# Reading a nanobody interface with an RpiR-type helix-turn-helix protein

The target is an HTH rpiR-type domain-containing protein from Bacillales: MSICESIKKRFIRLSKGQRRVAQFVLNDPSIVTTKIAAEVGKIAGVSESTVIRFCYAMDFAGYSELQRRMKEDLAYQK

The starting binder is a nanobody (VHH): QVQLVESGGGLVQAGGSLRLSCAASGSISGIFESGWYRQAPGKQRELVAAIPRGFPEFYADSVKGRFTLSRDNAKNTVYLQMNSLKPEDTAVYYCNVDAEPDYWGQGTQVTVSS

Computed backbone of the complex, before any changes:
């Protein structure tokens, strides 16, 4: 299951701010692979801590794990 | 600036129905989701129902099957049909349109008597 598919499956269990992060990531997954958590927060109009909590809601240890997993997913898709 | 205007709240006996309306004063671009929240005295504001961009509407478990969210885009209006009301549904209900900026109505009181 790709990261984007996992996000969609968990979407309704996210907080309001985390759903904002999810929408931006689903629209352009490359924001995760190219930007730090603070920049993603700025783009989504939420705090950096909301981005971190989004990662925890996705069962990652933090933003770095989300980045790594997304880079793997996007590379695999070709 | 766009304003959200709520209406339709009031006092109703348990088992009754109410229909809340939320009209936007103009077009809002960049909407992530629209919906309704509620806050009972002494409690935190909680989600009731939402319709996110690109997803079906969803409901809090406590209202699922009794409440229906709908939208009339031509009128820039969101509705919440509340059926089989319980005293536990007593709260101030807030309309929300999550965009840039995040828009909130001022709230409408719903009181369900036993």
């Amino acid at each position: 299951m790709s990261i984007c598919e996992s996000i969609k499956k968990r979407f309704i269990r996210l907080s309001k701010g985390q759903r904002r992060v999810a929408q931006f990531v689903l629209n352009d997954p490359s924001i995760v692979t190219t930007k730090i958590a603070a920049e993603v927060g700025k783009i989504a109009g939420v705090s950096e801590s909301t981005v971190i909590r989004f990662c925890y809601a996705m069962d990652f240890a933090g933003y770095s794990e989300l980045q790594r997993r997304m880079k793997e997913d996007l590379a695999y898709q070709k | 600036q766009v304003q959200l205007v709520e209406s339709g709240g009031g006092l109703v006996q348990a088992g009754g129905s109410l229909r809340l309306s939320c009209a936007a004063s103009g077009s809002i671009s960049g909407i992530f989701e629209s919906g309704w929240y509620r806050q009972a005295p002494g409690k935190q504001r909680e989600l009731v129902a939402a319709i996110p961009r690109g997803f079906p509407e969803f409901y809090a478990d406590s209202v699922k099957g009794r409440f229906t969210l709908s939208r009339d885009n031509a009128k820039n209006t969101v509705y919440l049909q509340m059926n089989s009301l319980k005293p536990e549904d007593t709260a101030v209900y807030y309309c929300n349109v999550d965009a840039e900026p995040d828009y909130w109505g001022q709230g409408t009181q719903v009181t369900v008597s036993s």

Residues are numbered sequentially along each chain, not by an antibody scheme. All structures and binding effects here are computed, not measured.

The site is helical. The target offers positively charged Lys8, Lys16, Arg19 and Arg20, hydrophobic Phe11, Ile12, Phe24 and Leu26, and polar Gln23. The binder meets them with its three variable loops, CDR1, CDR2 and CDR3, and with framework Tyr37. Each mutant is built on the current lead, the best design so far, and compared with it.

## CDR3 and the edge of CDR2

Asp98Tyr, placed in the starting design, seems unfavorable to predicted binding. The binder's Asp98, in CDR3, forms salt bridges with target Lys16 and Arg20. Tyrosine lies against those side chains but cannot pair with their charges, and the backbone hydrogen bond from binder Ala99 to Arg20 also disappears. Packing is probably a poor trade for charge here.

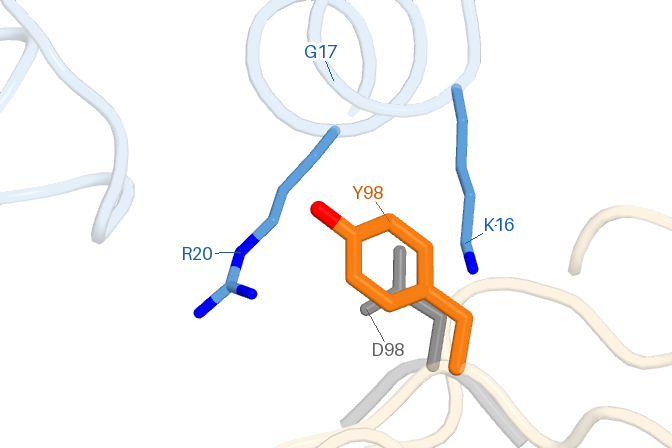
Asp98Tyr beside target Lys16 and Arg20, with the old side chain in gray, the new one in orange and target residues in blue. These views use one predicted model apiece and draw its polar contacts as dashes; a bond that most other predictions lack is treated as absent in the text.

When Ser34Ile + Gly54Tyr is applied, predicted binding strengthens, and this mutant becomes the current lead. Binder position 34, in CDR1, has no lasting target contact before or after. In CDR2, Gly54 had none either, but Tyr54 rests against target Gln23 and Asn27 and makes a backbone hydrogen bond to Gln23. Binder Asp98 loses its salt bridge to Lys16. The added surface makes tyrosine the likelier contributor, although neither substitution is tested alone.

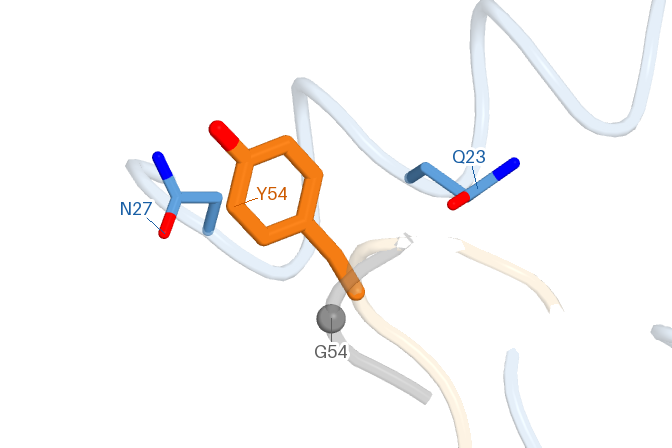
Gly54Tyr near target Gln23 and Asn27, with the old binder laid onto the new pose.

## Aromatic and acidic contacts across the loops

The predicted affinity conferred by Phe32His + Phe58Gln + Asp102Thr trails that of the current lead. In the binder's CDR1, His32 keeps phenylalanine's contacts with target Arg20, Gln23 and Phe24. In CDR2, Gln58 still reaches target Phe11 but gives up Ile12 and Arg19. In CDR3, Thr102 only grazes target Lys16, where aspartate made a salt bridge. That lost charge pair is a plausible cause, but the other substitutions may share the cost.

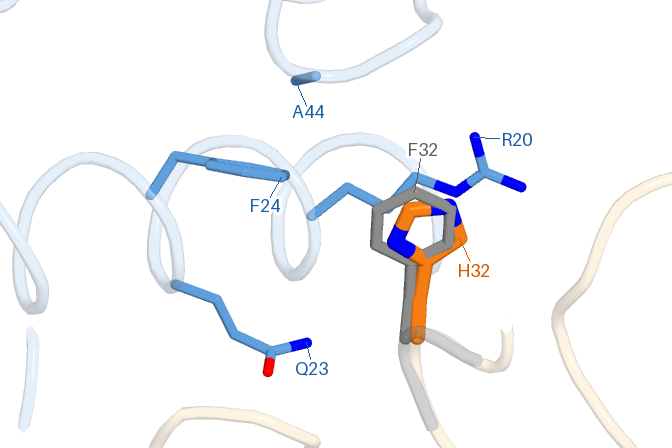
Phe32His with target Arg20, Gln23 and Phe24.

The computed effect of Glu33Asp + Arg53His + Asp98Tyr on binding is strongly negative, and no reliable complex emerges. In the lead, binder Glu33 pairs with target Arg19, the backbone of Arg53 bonds to Gln23, and Asp98 pairs with Arg20. Asp98Tyr has already fared badly alone, and a shorter acid at 33 may struggle to reach Arg19.

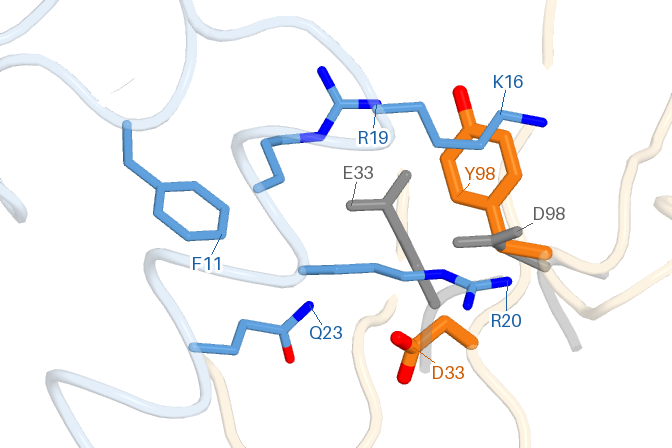
Asp98Tyr and Glu33Asp laid onto the earlier design's pose, near target Lys16, Arg19 and Arg20.

For Tyr54Asn + Phe58Trp + Asp98Trp, the predicted outcome is a large loss of affinity, with the binder's placement left uncertain. The mutant removes the ring lying on target Gln23 and Asn27, enlarges the one beside Phe11 and Ile12, and takes away an acid facing Arg20. Any of these could contribute.

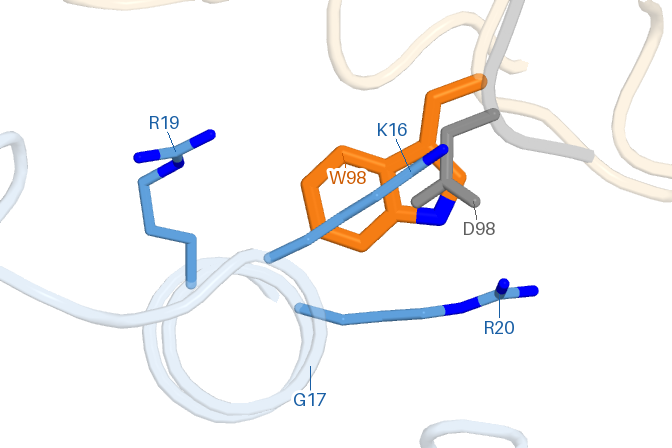
Asp98Trp among target Lys16, Arg19 and Arg20.

Phe32Gly + Glu100Ile is expected to weaken affinity sharply, and the model finds no convincing pose. Glycine has no side chain to replace binder Phe32 against target Arg20 and Phe24, and isoleucine cannot reproduce the salt bridge from Glu100 to Arg20. Both substitutions thus withdraw a partner from the same arginine.

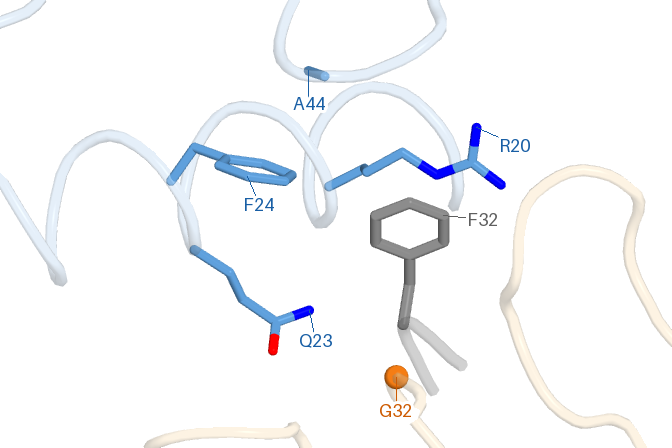
Phe32Gly near target Arg20, Gln23 and Phe24.

Phe32Gly + Tyr54Pro + Tyr59His seems highly unfavorable to predicted binding, again without a trustworthy pose. Besides emptying binder position 32, it replaces the ring on target Gln23 and Asn27 with a residue that restricts the backbone. Binder Tyr59 only brushes target Ile12 in the lead. The shared Phe32Gly is a suspect in this mutant and the previous one, but neither isolates it.

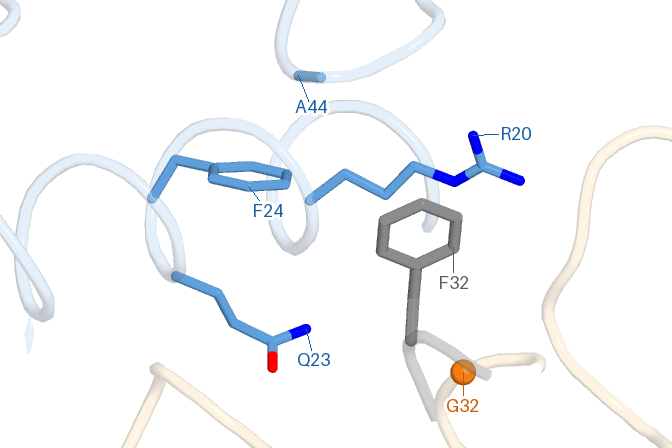
Phe32Gly laid onto the earlier design's pose, beside target Arg20, Gln23 and Phe24.

## CDR2 and the patch around target Phe11

When Phe55Met + Phe58Val + Ala99Gly is applied, predicted binding stays about the same, and the lead is retained. Binder Met55 covers target Lys8, Phe11 and Leu26 as phenylalanine did. Val58 keeps Phe11 and Ile12 but no longer reaches Arg19. Gly99 preserves the hydrogen bond to Arg20, which uses the backbone, while binder Glu100 loses its salt bridge to that residue.

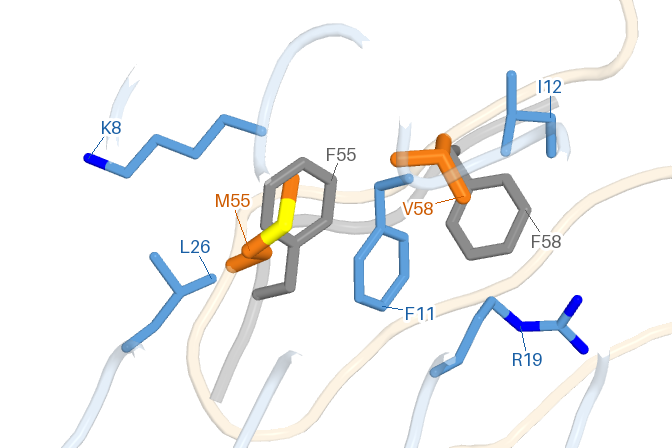
Phe55Met and Phe58Val against target Lys8, Phe11, Ile12, Arg19 and Leu26.

The computed affinity conferred by Phe55Met alone roughly equals that of the current lead, so it is not adopted here. Methionine again lies on target Lys8, Phe11 and Leu26. Elsewhere, binder Asp98 regains its salt bridge to Lys16 and Pro52 slips off Gln23. A flexible hydrophobic chain apparently serves this patch as well as a ring.

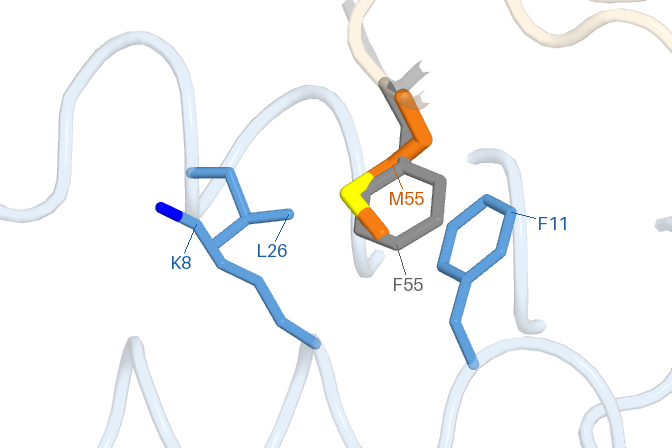
Phe55Met with target Lys8, Phe11 and Leu26.

The predicted effect of Phe55Asp + Asp98Gln on binding is severely negative, leaving no dependable pose. Although target Lys8 is nearby, aspartate at binder position 55 would face hydrophobic Phe11 and Leu26, where shedding water is costly for a charge. Glutamine at 98 meanwhile removes a charge facing Arg20. Their separate costs are unknown.

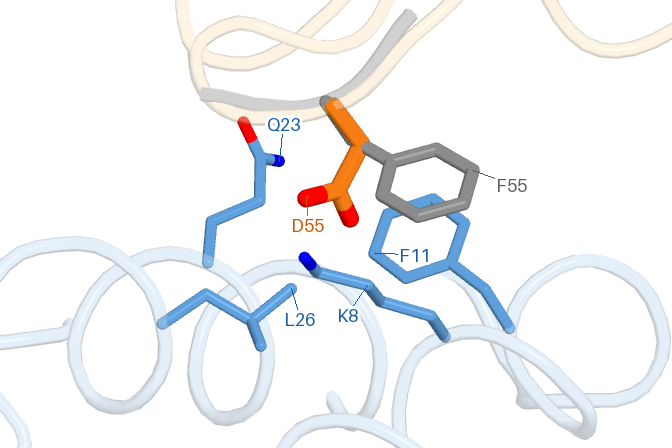
Phe55Asp laid onto the earlier design's pose, near target Lys8, Phe11 and Leu26.

For Phe58Ala, the predicted outcome is essentially no change in affinity, and the lead stands. The binder's ring lay on target Phe11, Ile12 and Arg19, whereas alanine only skims Phe11 and Ile12. Binder Glu33 and framework Leu47 now pack against Arg19, which may compensate. A residue can look central to an interface and still be dispensable.

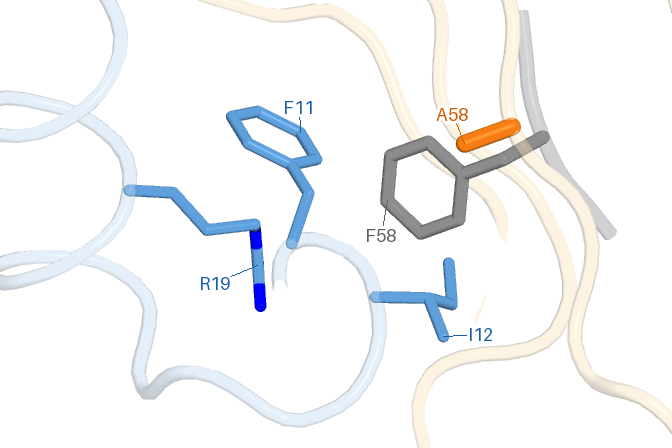
Phe58Ala beside target Phe11, Ile12 and Arg19.

Pro52Gln + Phe58Tyr is predicted to weaken affinity greatly, and no credible complex is found. In the lead, binder Pro52 sits against target Phe11 and Gln23. Glutamine is longer and more polar and lacks proline's hold on the backbone, while tyrosine adds a hydroxyl near the same hydrophobic patch. Either could disturb the fit.

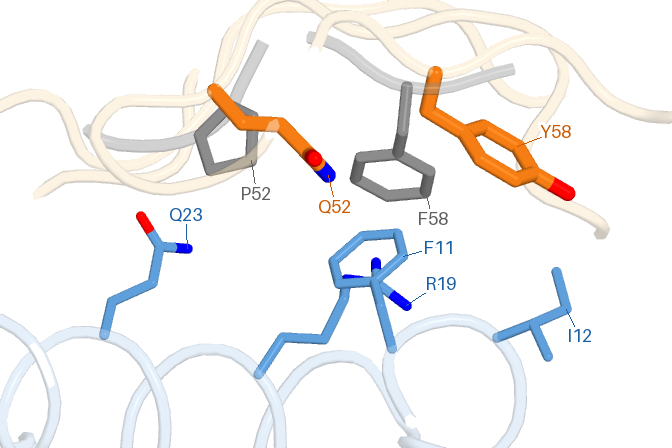
Phe58Tyr and Pro52Gln near target Phe11, Ile12, Arg19 and Gln23.

Phe55Met + Glu57Asn + Phe58Ala seems favorable to predicted binding, and it becomes the current lead. Binder Met55 keeps target Lys8, Phe11 and Leu26, Ala58 has only a light touch on Phe11 and Ile12, and Glu33 gains packing on Arg19. Position 57 has no persistent contact as either residue. Since Phe55Met and Phe58Ala were each neutral alone, the gain may come from Asn57 or from the combination. The contacts do not settle which.

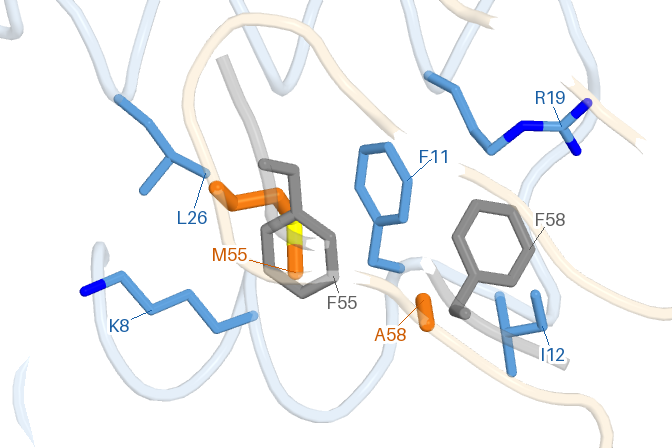
Phe55Met and Phe58Ala with target Lys8, Phe11, Ile12, Arg19 and Leu26.

When Pro52Asp is applied, predicted binding weakens drastically, and the binder has no well-defined pose. This time the substitution at 52 stands alone. It removes the ring that fits against target Phe11 and Gln23 and puts a charge beside an aromatic surface. Lost packing, the cost of burying a charge and a looser CDR2 could all play a part.

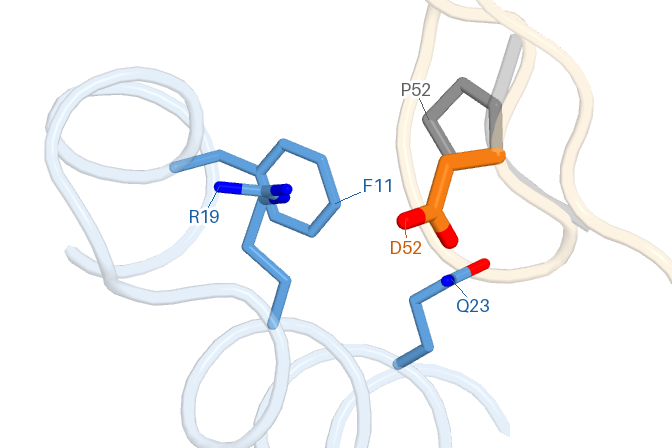
Pro52Asp laid onto the earlier design's pose, near target Phe11, Arg19 and Gln23.

## Loop positions at and beside the contact surface

The predicted affinity conferred by Phe32Leu + Glu100Asp exceeds that of the current lead, which it replaces. Binder Leu32 keeps the packing on target Arg20 and Phe24 and the backbone hydrogen bond to Gln23, and now packs on Gln23 too. The shorter Asp100 loses the salt bridge to Arg20, while binder Tyr37 gains a hydrogen bond to Lys16. Leucine may fit more closely, though the pair must share the credit.

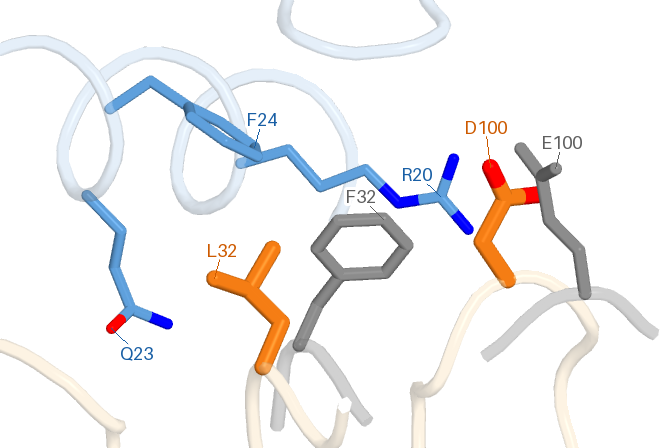
Phe32Leu and Glu100Asp with target Arg20, Gln23 and Phe24.

The computed effect of Pro52Ala + Tyr59Gly on binding is strongly negative. Binder Ala52 still lies on target Phe11 and Gln23, and position 59 still just brushes Ile12. Binder Leu32 loses its packing on Gln23, but Asp100 gains a salt bridge to Arg20. These shifts hardly explain so large a drop. Both substitutions free the backbone, so CDR2 may hold its shape less well.

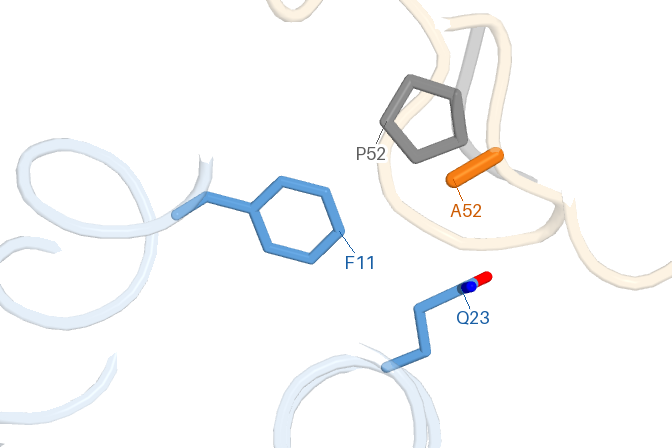
Pro52Ala against target Phe11 and Gln23.

For Pro101Asp, the predicted outcome is a gain of affinity, and this mutant becomes the current lead. Neither residue at this CDR3 position stays in touch with the target, and the hydrogen bond from binder Tyr37 to target Lys16 is lost, so contacts do not account for the gain. Added negative charge may attract the basic site from a distance, or the loop may settle differently.

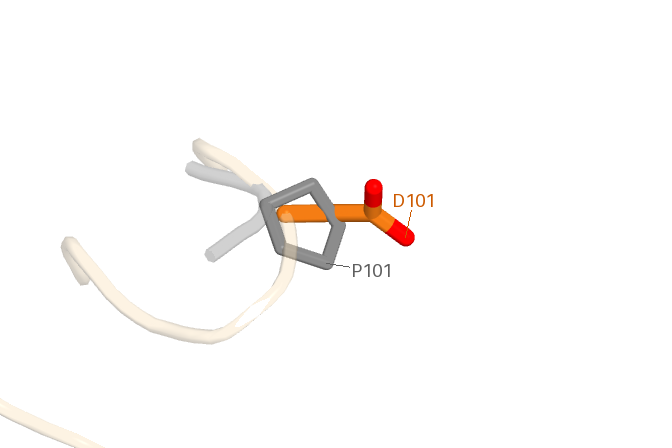
Pro101Asp, with no target residue close enough to be drawn.

Pro56Gly is expected to improve affinity, and it is carried forward as the current lead. Again, neither residue makes a stable target contact. Glycine allows backbone angles that proline forbids, which might help the binder's neighboring Tyr54 and Met55 sit comfortably, but that is only an inference.

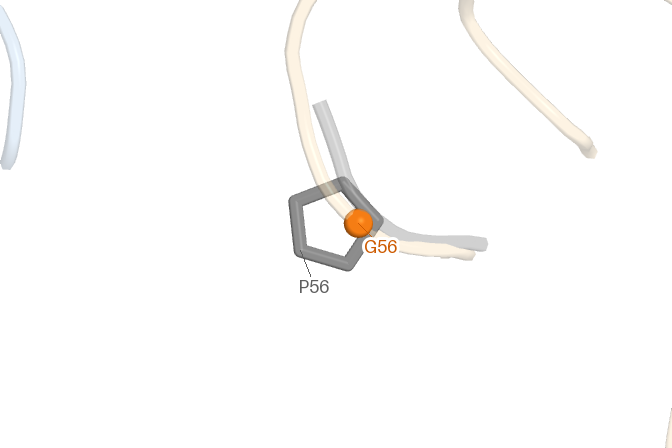
Pro56Gly, with no target residue near enough to be shown.

Pro52Thr + Ala58Val seems very unfavorable to predicted binding. Binder Thr52 keeps target Phe11 but loses Gln23, and Glu33 stops packing on Arg19. Val58 adds Phe11 to alanine's contact with Ile12, without rescuing the design. Valine at 58 appeared earlier in a neutral mutant, so suspicion falls mainly on the loss of Pro52.

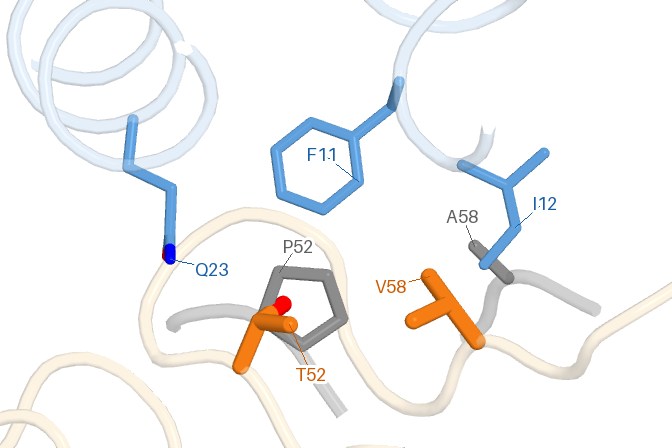
Pro52Thr and Ala58Val beside target Phe11, Ile12 and Gln23.

## The whole interface

The best design overall is the lead that gained Pro56Gly. It carries Phe32Leu + Ser34Ile + Gly54Tyr + Phe55Met + Pro56Gly + Glu57Asn + Phe58Ala + Glu100Asp + Pro101Asp. Its interface is confidently modelled, and its predicted binding is far better than that of the starting design.

Its sequence is: QVQLVESGGGLVQAGGSLRLSCAASGSISGILEIGWYRQAPGKQRELVAAIPRYMGNAYADSVKGRFTLSRDNAKNTVYLQMNSLKPEDTAVYYCNVDADDDYWGQGTQVTVSS

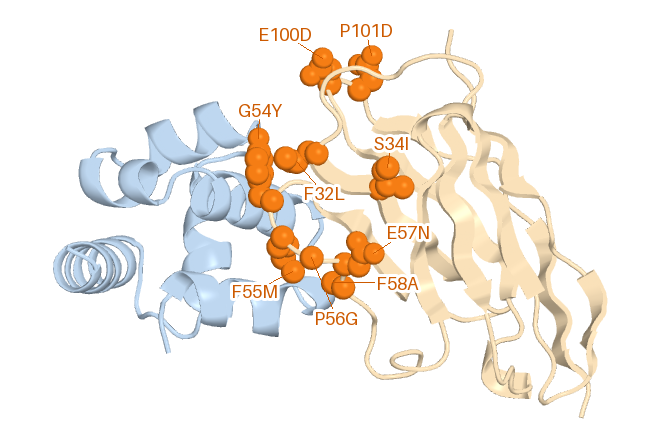
The whole final complex, with the target in pale blue, the binder in pale orange and the side chains that differ from the start as orange spheres.

The predictions favor a binder that covers this target's hydrophobic patches and meets its basic residues with acids. Binder Pro52 belongs against target Phe11 and Gln23, since every mutant replacing it fares far worse. Position 55 suits methionine or phenylalanine over Lys8, Phe11 and Leu26, while 58 can be as small as alanine. The favored designs have leucine at 32 against Arg20, Gln23 and Phe24, and tyrosine at 54 against Gln23 and Asn27. The backbones of 32, 53 and 54 all hydrogen bond to Gln23.

Around this core, binder Glu33 pairs with target Arg19, Asp98 with Arg20, Asp102 with Lys16 and framework Asp61 with Arg13. Binder Tyr37 and Leu47 support Arg19, and Asn96 bonds to Lys16. Away from direct contact, the predictions prefer glycine at 56 and aspartate at 101.

They argue most clearly against aspartate at 52 and against trading Asp98 for tyrosine. With less certainty, because these come only in combinations, they also disfavor other uncharged residues at 98, an acid at 55, glycine at 32 and losing the ring at 54.